Mutating an antibody against an Oscillospiraceae topoisomerase

The target is a topoisomerase from Oscillospiraceae, or possibly one domain of it: MIDRRYNSGEQFVMYSKEEIEAARNTDMVRFLEQHEGFSFKSSDGWLICNEHDSLKINPDRYTWHWYSRNLFGKGAIDWLCKVNGYGFKDAVARLIMRGGEGI

The starting design is an antibody Fv, a pair of heavy and light variable domains: VH: QVQLVQSGAEVKKPGASVKVSCKASGYTFTDNYIHWVRQAPGQGLEWIGYISPKRGNAYYNQKFKNRVTMTRDTSTSTAYMELSRLRSEDTAVYYCARGNTKYIGYNFVFDIWGQGTTLTVSS VL: DIQMTQSPSSLSASVGDRVTITCKASQSVTDVGQSYLNWYQQKPGKAPKLLIYAADDLQSGVPSRFSGSGSGTDFTLTISPVQAEDFATYYCQQDYFDVITFGAGTKLELK

Co-folded model of the target and the binder:
């Protein structure tokens, strides 16, 4: 349950617009460095992942393309959902550190 | 008070180049992005690309990649777009616009536009 | 690139009418509860003006007779009641992928 979601006394978590926006504004590069252990080099305005040379980040818009996996997304919420398999609420929790301990 | 003021109308021949300026005032120039959008006579809006005034890097719509150069001068709060090898199809009004990311995180909303610069390309 | 299809291309209305303008994306521009779709108004000889951002959020200073709705691929701008100053061309715009695209526009004319 905690891997997913819920304990006794727990209720469905609804995040405010401000909380969701804060999670969306997570520094994508710092997040990937900390969460995945990636490092990046700059090339023509893009950041290229050293560990995965098909992974590119636009640091101005936090769009990312992982060409070898045919994945694309925006920001860290999208990464957690599409790459790590998180549900939306759990991804937000992880990024704002609210109750993320039980995931 | 926040505004973008563009350089005046241009008439050019095919094969020439044009450089349009866009001067920002009323906000911190390096806090936001400058986009360029054009509109041919009687047509809709077409996005050309943007420049980060803070970093100086530009990103172009591939349609224009080999013909467009975007630059800026932070000391004058001015962005520039240069389009080379002009064709008659480049006849349009060229707008600069502030791409503001405060509305949708790390996405652009064009909340302030310049007045437009008319470019005519004819023989 | 994501293509944006607006309909109708033009319509006529009287002051006081309710009008609906639609915008359809060739693929979803909504991801995880966030729509990357904006609406602009443009009058002849003038630059576009932001009306709605994020599909349904009203820009500061824009009258509440303008509203936006929709998600995924289908979006709507509603003007109710239409006023004399609303006769203009309206554009939707997406910023989901790296390439920004606009709809071809909808011209609202006085009947």
């Amino acid at each position: 349950m905690i891997d997913r979601r819920y304990n006794s006394g727990e209720q469905f978590v609804m995040y405010s617009k401000e909380e969701i926006e804060a999670a969306r504004n997570t520094d994508m590069v710092r997040f990937l460095e900390q969460h995945e252990g990636f490092s990046f080099k700059s090339s023509d305005g893009w950041l290229i992942c050293n560990e995965h040379d098909s992974l590119k980040i636009n640091p101005d818009r936090y769009t990312w393309h992982w060409y070898s996996r045919n994945l694309f997304g925006k920001g860290a919420i999208d990464w957690l959902c599409k790459v790590n398999g998180y549900g939306f609420k759990d991804a937000v929790a992880r990024l704002i550190m609210r109750g993320g301990e039980g995931i | 008070q926040v505004q973008l003021v563009q350089s005046g109308a241009e008439v050019k021949k095919p094969g020439a180049s044009v450089k349009v300026s866009c001067k920002a005032s009323g906000y911190t120039f390096t806090d936001n992005y400058i986009h360029w959008v054009r509109q041919a006579p009687g047509q809709g809006l077409e996005w050309i690309g943007y420049i980060s005034p803070k970093r100086g890097n530009a990103y172009y719509n591939q349609k224009f990649k080999n013909r467009v150069t975007m630059t800026r001068d932070t000391s004058t709060s001015t962005a520039y777009m240069e389009l080379s090898r002009l064709r008659s199809e480049d006849t349009a009004v060229y707008y600069c616009a502030r791409g503001n990311t405060k509305y949708i995180g790390y996405n652009f909303v064009f909340d302030i536009w310049g007045q437009g610069t008319t470019l005519t390309v004819s023989s | 690139d994501i293509q944006m299809t607006q309909s109708p291309s033009s319509l006529s209305a009287s002051v006081g009418d309710r009008v609906t303008i639609t915008c359809k994306a060739s693929q979803s521009v909504t991801d995880v509860g966030q729509s990357y779709l904006n609406w602009y108004q443009q009058k002849p000889g003038k630059a576009p003006k932001l009306l709605i951002y994020a599909a349904d959020d009203l820009q500061s200073g824009v009258p509440s007779r303008f509203s936006g709705s929709g998600s995924g691929t289908d979006f709507t701008l509603t003007i109710s009641p239409v006023q004399a100053e609303d006769f203009a061309t309206y554009y939707c715009q997406q910023d989901y992928f790296d390439v920004i695209t606009f709809g071809a526009g909808t011209k609202l004319e006085l009947k």

Every structure and outcome here is computed, and none has been measured. Binder residues carry H: or L: for the heavy or light chain, while target residues have no prefix. Numbering runs sequentially along each chain.

In the starting model, the heavy chain gathers H:Tyr33, H:Tyr50 and H:Arg55 around Asp60 in a target loop. The neighbouring Arg61 meets the third binding loop of each chain, CDR-H3 and CDR-L3. CDR-L3 also reaches the strand residues Thr63, His65, Phe72 and Lys74, while CDR-L1 faces helices bearing Arg24, Asp78 and Lys82. Each step mutates the best design so far, and a mutation carries forward only where stated.

Step 1. Q: L:Tyr96 in CDR-L3 rests against Lys74. What is the expected binding outcome of L:Y96G? A: Likely impaired relative to the starting design. Glycine only grazes Phe72, and although L:Asp95 gains a salt bridge to Lys74, that apparently cannot replace the lost side-chain packing.

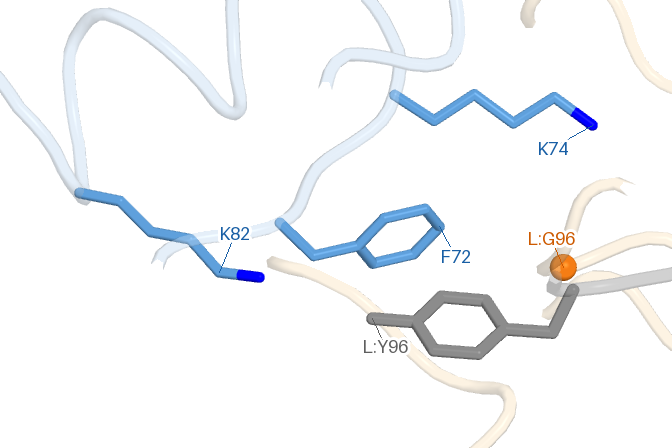
L:Y96G, with the old side chain in gray, the new one in orange, and target residues Phe72, Lys74 and Lys82 in blue. Only one of the repeated predictions is pictured each time, with dashes for its possible hydrogen bonds; the description keeps to bonds found in a majority of the models.

Step 2. Q: L:Asp95 in CDR-L3 forms a salt bridge with Arg61. Does L:D95Y improve on the best design so far? A: No, predicted binding declines sharply. The complex cannot be modelled with confidence, so the new contacts are unknown. A bulky, neutral ring may fit poorly where a small acid paired with arginine.

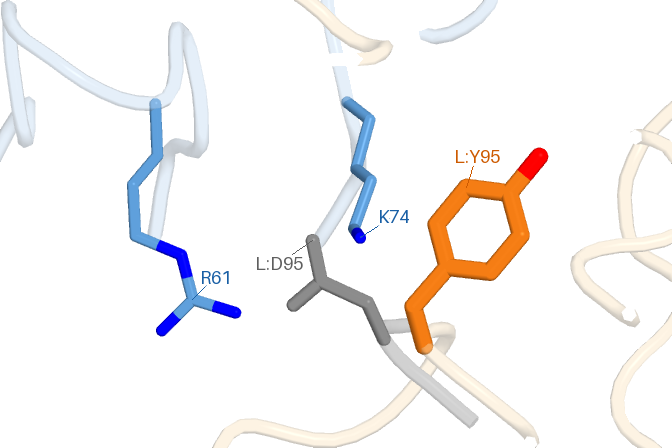
L:D95Y, shown with the target's Arg61 and Lys74.

Step 3. Q: L:Phe97 in CDR-L3 lies against Phe72, and its backbone hydrogen-bonds to Arg61. Is L:F97G affinity-enhancing, affinity-reducing or affinity-neutral? A: Predicted to be affinity-reducing. The backbone bond survives, but the Phe72 contact disappears. Losing that packing probably matters, and glycine may also loosen the loop.

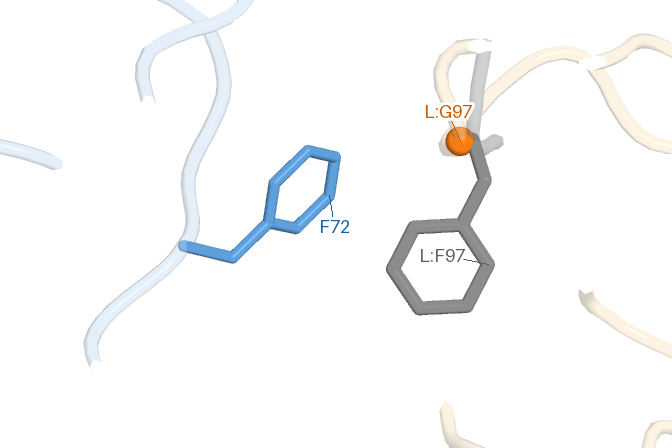
L:F97G, shown with the target's Phe72.

Step 4. Q: L:D95P replaces the aspartate that pairs with Arg61. Is this variant predicted to be the better binder? A: No, it is predicted to be worse. Proline makes a backbone hydrogen bond to Arg61 but no salt bridge. Like tyrosine, it removes a negative charge facing a basic patch, which may contribute to both declines.

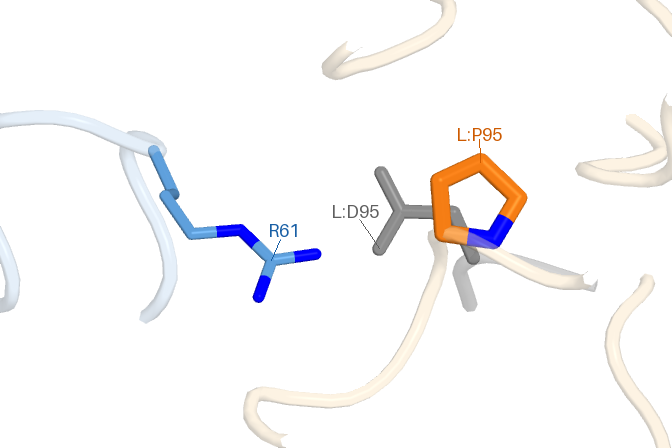
L:D95P, shown with the target's Arg61.

Step 5. Q: H:Gly105 in CDR-H3 only brushes Glu21 and Asn25. Suppose H:G105Y were present: would the antibody become a poorer binder? A: No, it is predicted to be about as good as before. Tyrosine settles against Asn25, while H:Tyr50 loses its packing with Arg61. There seems to be room for a ring here, but little reward.

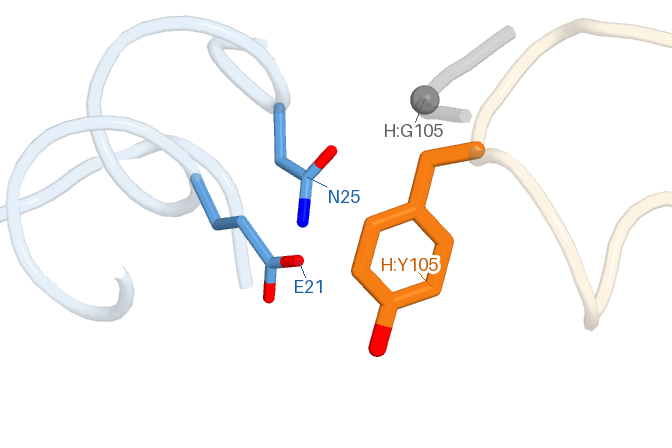
H:G105Y, shown with the target's Glu21 and Asn25.

Step 6. Q: H:Tyr106 in CDR-H3 touches Asn25, Arg61 and Tyr62 and hydrogen-bonds to the Asn25 backbone. How is H:Y106N expected to affect binding? A: It is likely comparable to the best design so far. Asparagine lets go of Asn25 but still meets Arg61 and Tyr62, and L:Asp95 gains backbone bonds to Arg61 and Lys74. The ring appears dispensable in this setting.

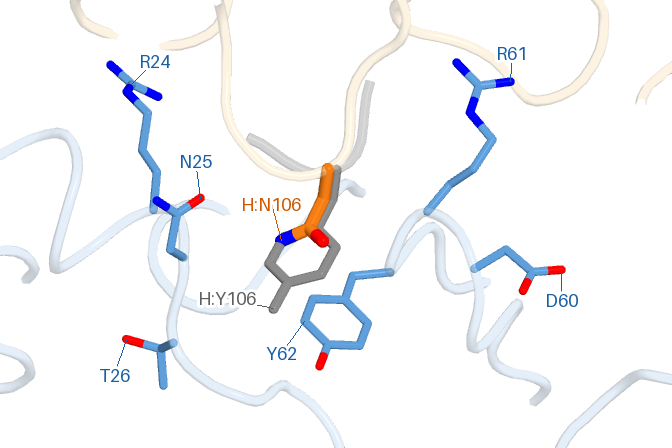
H:Y106N, shown with target residues including Asn25, Arg61 and Tyr62.

Step 7. Q: L:Asp31 in CDR-L1 forms a salt bridge with Lys82 and sits near the like-charged Asp78. Does L:D31S improve binding? A: Yes, predicted binding improves, and the mutation is kept. Serine hydrogen-bonds to Arg24, as does the backbone of L:Gly33, and L:Asp95 gains backbone bonds to Arg61 and Lys74. Relief from the repulsion between acids plausibly outweighs the lost salt bridge.

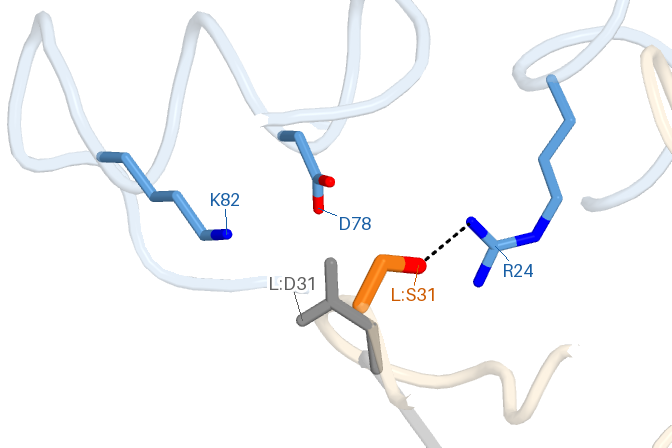
L:D31S, shown with the target's Arg24, Asp78 and Lys82.

Step 8. Q: The backbone of H:Gly105 now hydrogen-bonds to Asn25. Does H:G105R count as affinity-enhancing, affinity-reducing or affinity-neutral? A: Affinity-neutral, by prediction. Arginine leans on Asn25 in place of that bond. As with tyrosine, a large side chain seems to be accommodated without any net benefit.

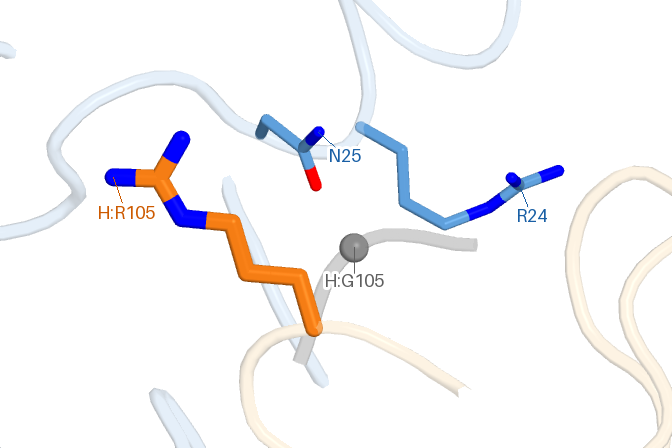
H:G105R, shown with the target's Arg24 and Asn25.

Step 9. Q: L:Phe97 still touches Phe72 and bonds to Arg61 through its backbone. Is the L:F97L variant predicted to be the better binder? A: No, it is predicted to be worse. Leucine retains both interactions, so the local contacts do not explain the decline. Farther away, L:Ser31 and L:Val32 lose hydrogen bonds to Arg24, though the link is uncertain.

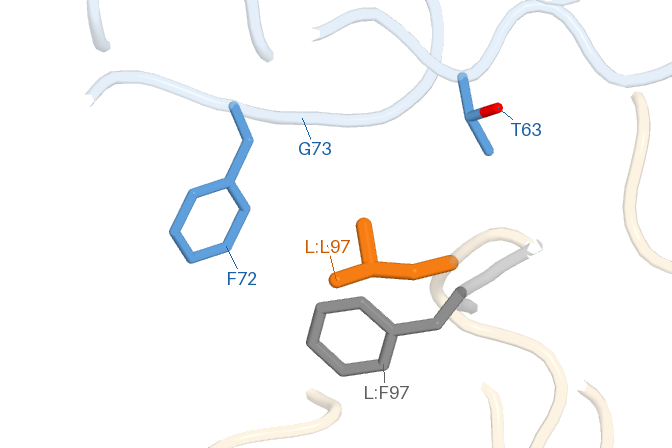
L:F97L, shown with the target's Thr63, Phe72 and Gly73.

Step 10. Q: L:Ser31 hydrogen-bonds to Arg24. With L:S31R in place, would the antibody bind more poorly? A: Yes, it is modelled as a poorer binder. Arginine gives up Arg24 for a salt bridge with Asp78, while L:Val32 loses contact with Cys81 and H:Tyr106 loses a backbone bond to Lys74. Fitting a long, charged side chain among mixed charges may cost more than the new pairing returns.

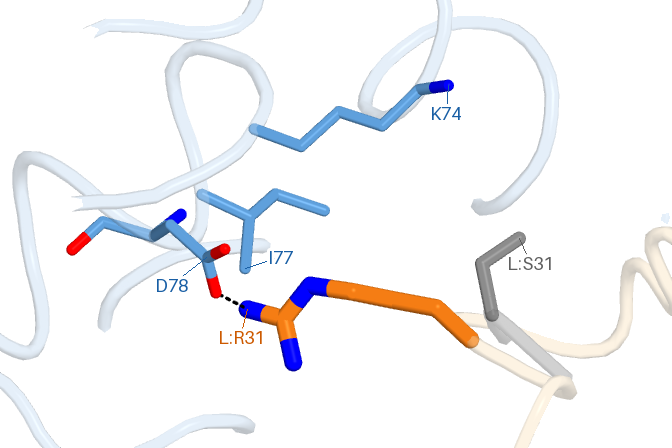
L:S31R, with the old binder laid onto the new pose and the target's Lys74, Ile77 and Asp78 drawn.

Step 11. Q: L:Asp98 in CDR-L3 hydrogen-bonds to Asn58, Thr63 and His65, and through its backbone to Arg61. What outcome is expected from L:D98T? A: Binding is likely to be severely impaired. Threonine touches Trp46 and keeps the backbone bond, but the side-chain network is gone. Its hydroxyl probably cannot stand in for a carboxylate that accepts hydrogen bonds from several directions.

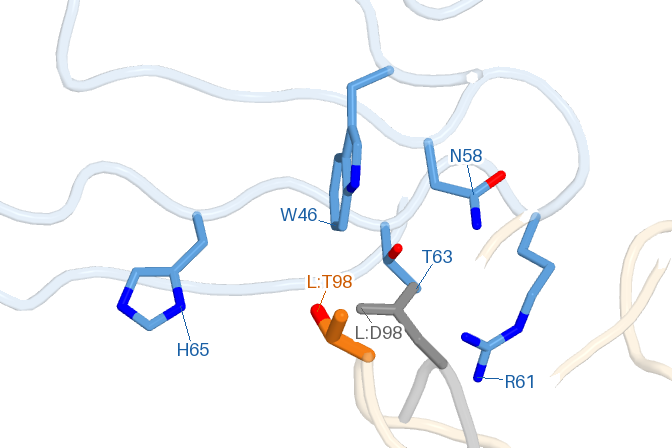
L:D98T, shown with the target's Trp46, Asn58, Arg61, Thr63 and His65.

Step 12. Q: H:Phe108 in CDR-H3 sits against Arg61. Compared with the best design so far, does H:F108E improve binding? A: No, predicted binding is on a par. Glutamate also lies against Arg61 but forms no salt bridge. An opposite charge nearby apparently offers little without the geometry to pair.

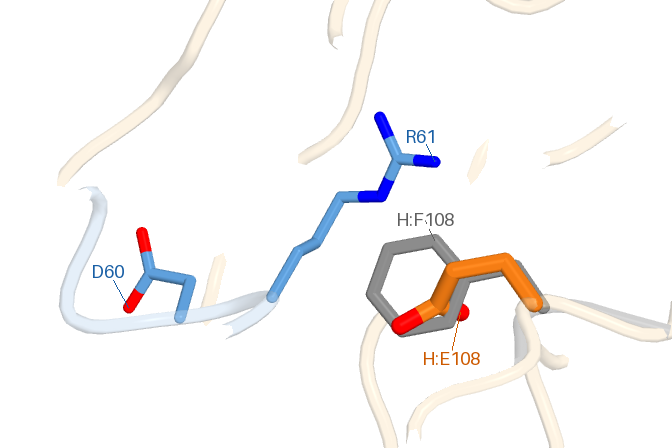
H:F108E, shown with the target's Asp60 and Arg61.

Step 13. Q: H:F108G removes that same ring from beside Arg61. Does it enhance affinity, reduce it or leave it unchanged? A: It is predicted to enhance affinity, and it joins L:D31S in the design. Glycine hardly reaches Arg61, but H:Tyr50 now packs there, H:Tyr59 meets Trp46, and H:Tyr106 bonds to the Arg24 backbone. Since glutamate brings no gain, the benefit may come from extra room or backbone freedom that lets other residues settle.

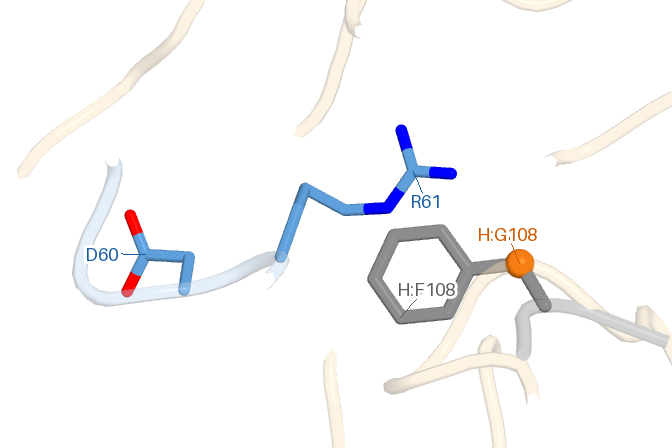
H:F108G, shown with the target's Asp60 and Arg61.

Step 14. Q: H:Asn107 in CDR-H3 hydrogen-bonds to the backbone of Asp60. Is H:N107D predicted to give the better binder? A: No, it is predicted to be comparable. Aspartate forms salt bridges with Arg61 and Lys74, but its bond to Asp60 is lost, as is the one from H:Tyr106 to Arg24. Those losses, and the cost of stripping water from a charge, may cancel the gain.

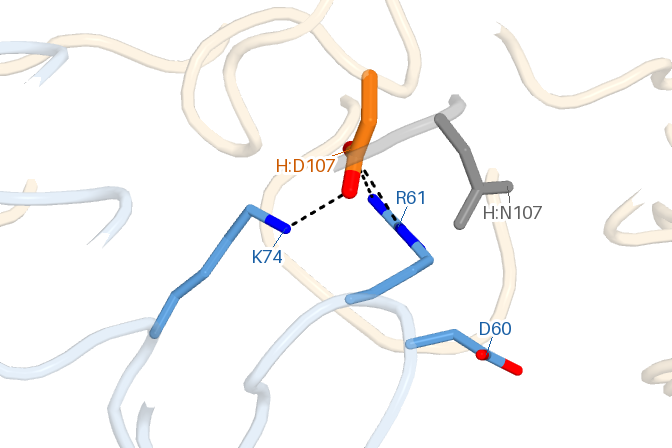
H:N107D, shown with the target's Asp60, Arg61 and Lys74.

Step 15. Q: L:Tyr96 now nestles against Phe72 and Lys74, with a backbone bond to Lys74 and a hydrogen bond to Lys82. Suppose L:Y96L were present: would binding be poorer? A: No, it is predicted to be better, and the mutation is kept. Leucine preserves the packing and the backbone bond but releases Lys82, which L:Val32 now touches. Together with the glycine result, this suggests that the site needs hydrophobic bulk and that leucine fits it more comfortably than tyrosine.

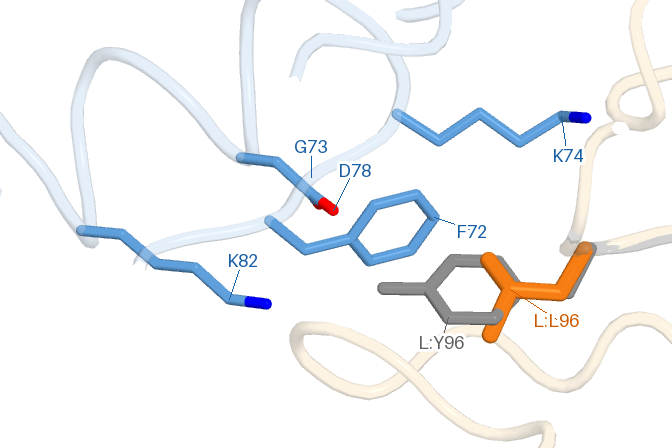
L:Y96L, shown with target residues including Phe72, Lys74 and Lys82.

Step 16. Q: L:Gln34 in CDR-L1 lies along Arg24 and hydrogen-bonds to it. What is the expected outcome of L:Q34L? A: Binding is likely comparable to the best design so far. Leucine keeps the contact without the hydrogen bond, which suggests that this bond adds little overall.

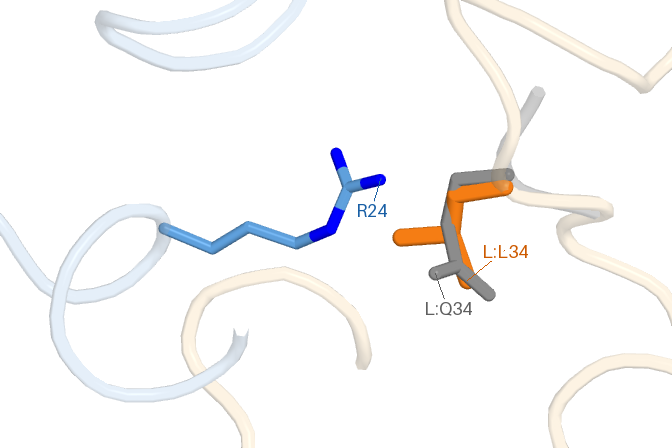
L:Q34L, shown with the target's Arg24.

Step 17. Q: L:Phe97 retains its Phe72 contact and its backbone bond to Arg61. Is L:F97K affinity-enhancing, affinity-reducing or affinity-neutral? A: Computed to be affinity-neutral, so phenylalanine stays. Lysine maintains both interactions, perhaps by laying its long hydrocarbon stem against Phe72. A ring thus seems optional, although the contacts do not reveal why lysine is tolerated here and leucine, in an earlier design, is not.

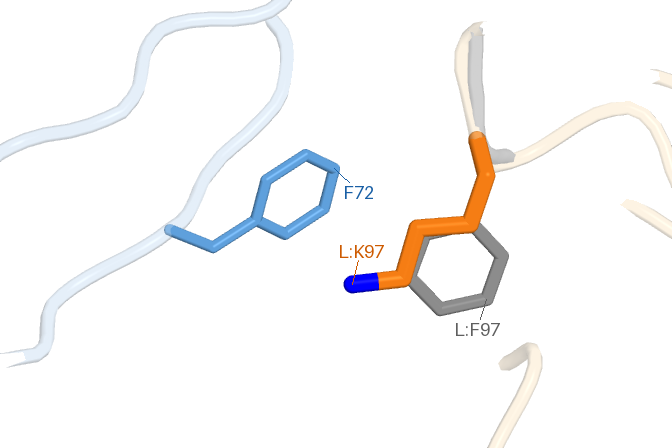
L:F97K, shown with the target's Phe72.

The best design overall combines L:D31S, H:F108G and L:Y96L. It is predicted to bind far better than the start, with a confidently modelled interface: VH: QVQLVQSGAEVKKPGASVKVSCKASGYTFTDNYIHWVRQAPGQGLEWIGYISPKRGNAYYNQKFKNRVTMTRDTSTSTAYMELSRLRSEDTAVYYCARGNTKYIGYNGVFDIWGQGTTLTVSS VL: DIQMTQSPSSLSASVGDRVTITCKASQSVTSVGQSYLNWYQQKPGKAPKLLIYAADDLQSGVPSRFSGSGSGTDFTLTISPVQAEDFATYYCQQDLFDVITFGAGTKLELK

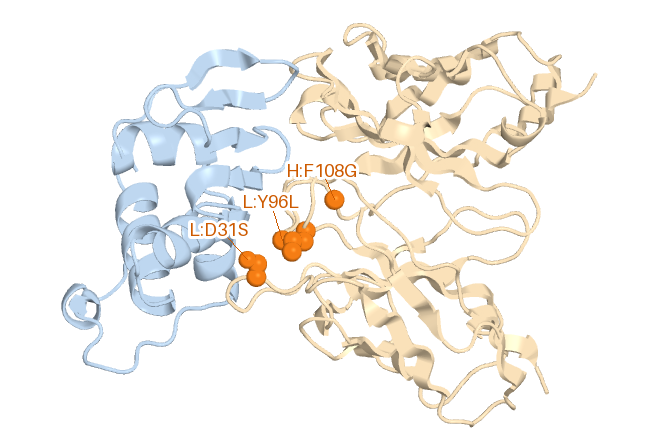
The whole final complex, with the target in pale blue, the binder in pale orange and the side chains that differ from the start as orange spheres.

So what does this target want from a binder? The predictions favor a CDR-L3 fitted closely to Arg61 and the nearby strands. They favor aspartate at L:98, bonding to Asn58, Thr63 and His65, and aspartate at L:95, although the final model shows backbone bonds there in place of the original salt bridge. Leucine is the preferred residue of those tried at L:96, against Phe72 and Lys74, while phenylalanine or lysine serves at L:97.

Around that core, the predictions favor a small, neutral, polar residue at L:31, where serine ends up bonding to Asp78 and Lys82, and glycine at H:108. H:Tyr33, H:Tyr50, H:Arg55 and H:Asn57 hold Asp60 in the final model, though no step tests them. H:105, H:106, H:107 and L:34 tolerate the substitutions tried without gaining from them.

The predictions argue against replacing either CDR-L3 aspartate, against glycine at L:96 or L:97, against leucine at L:97, and against aspartate or arginine at L:31. They also caution against chasing charge pairs, since on this surface a new salt bridge does not by itself bring better predicted binding.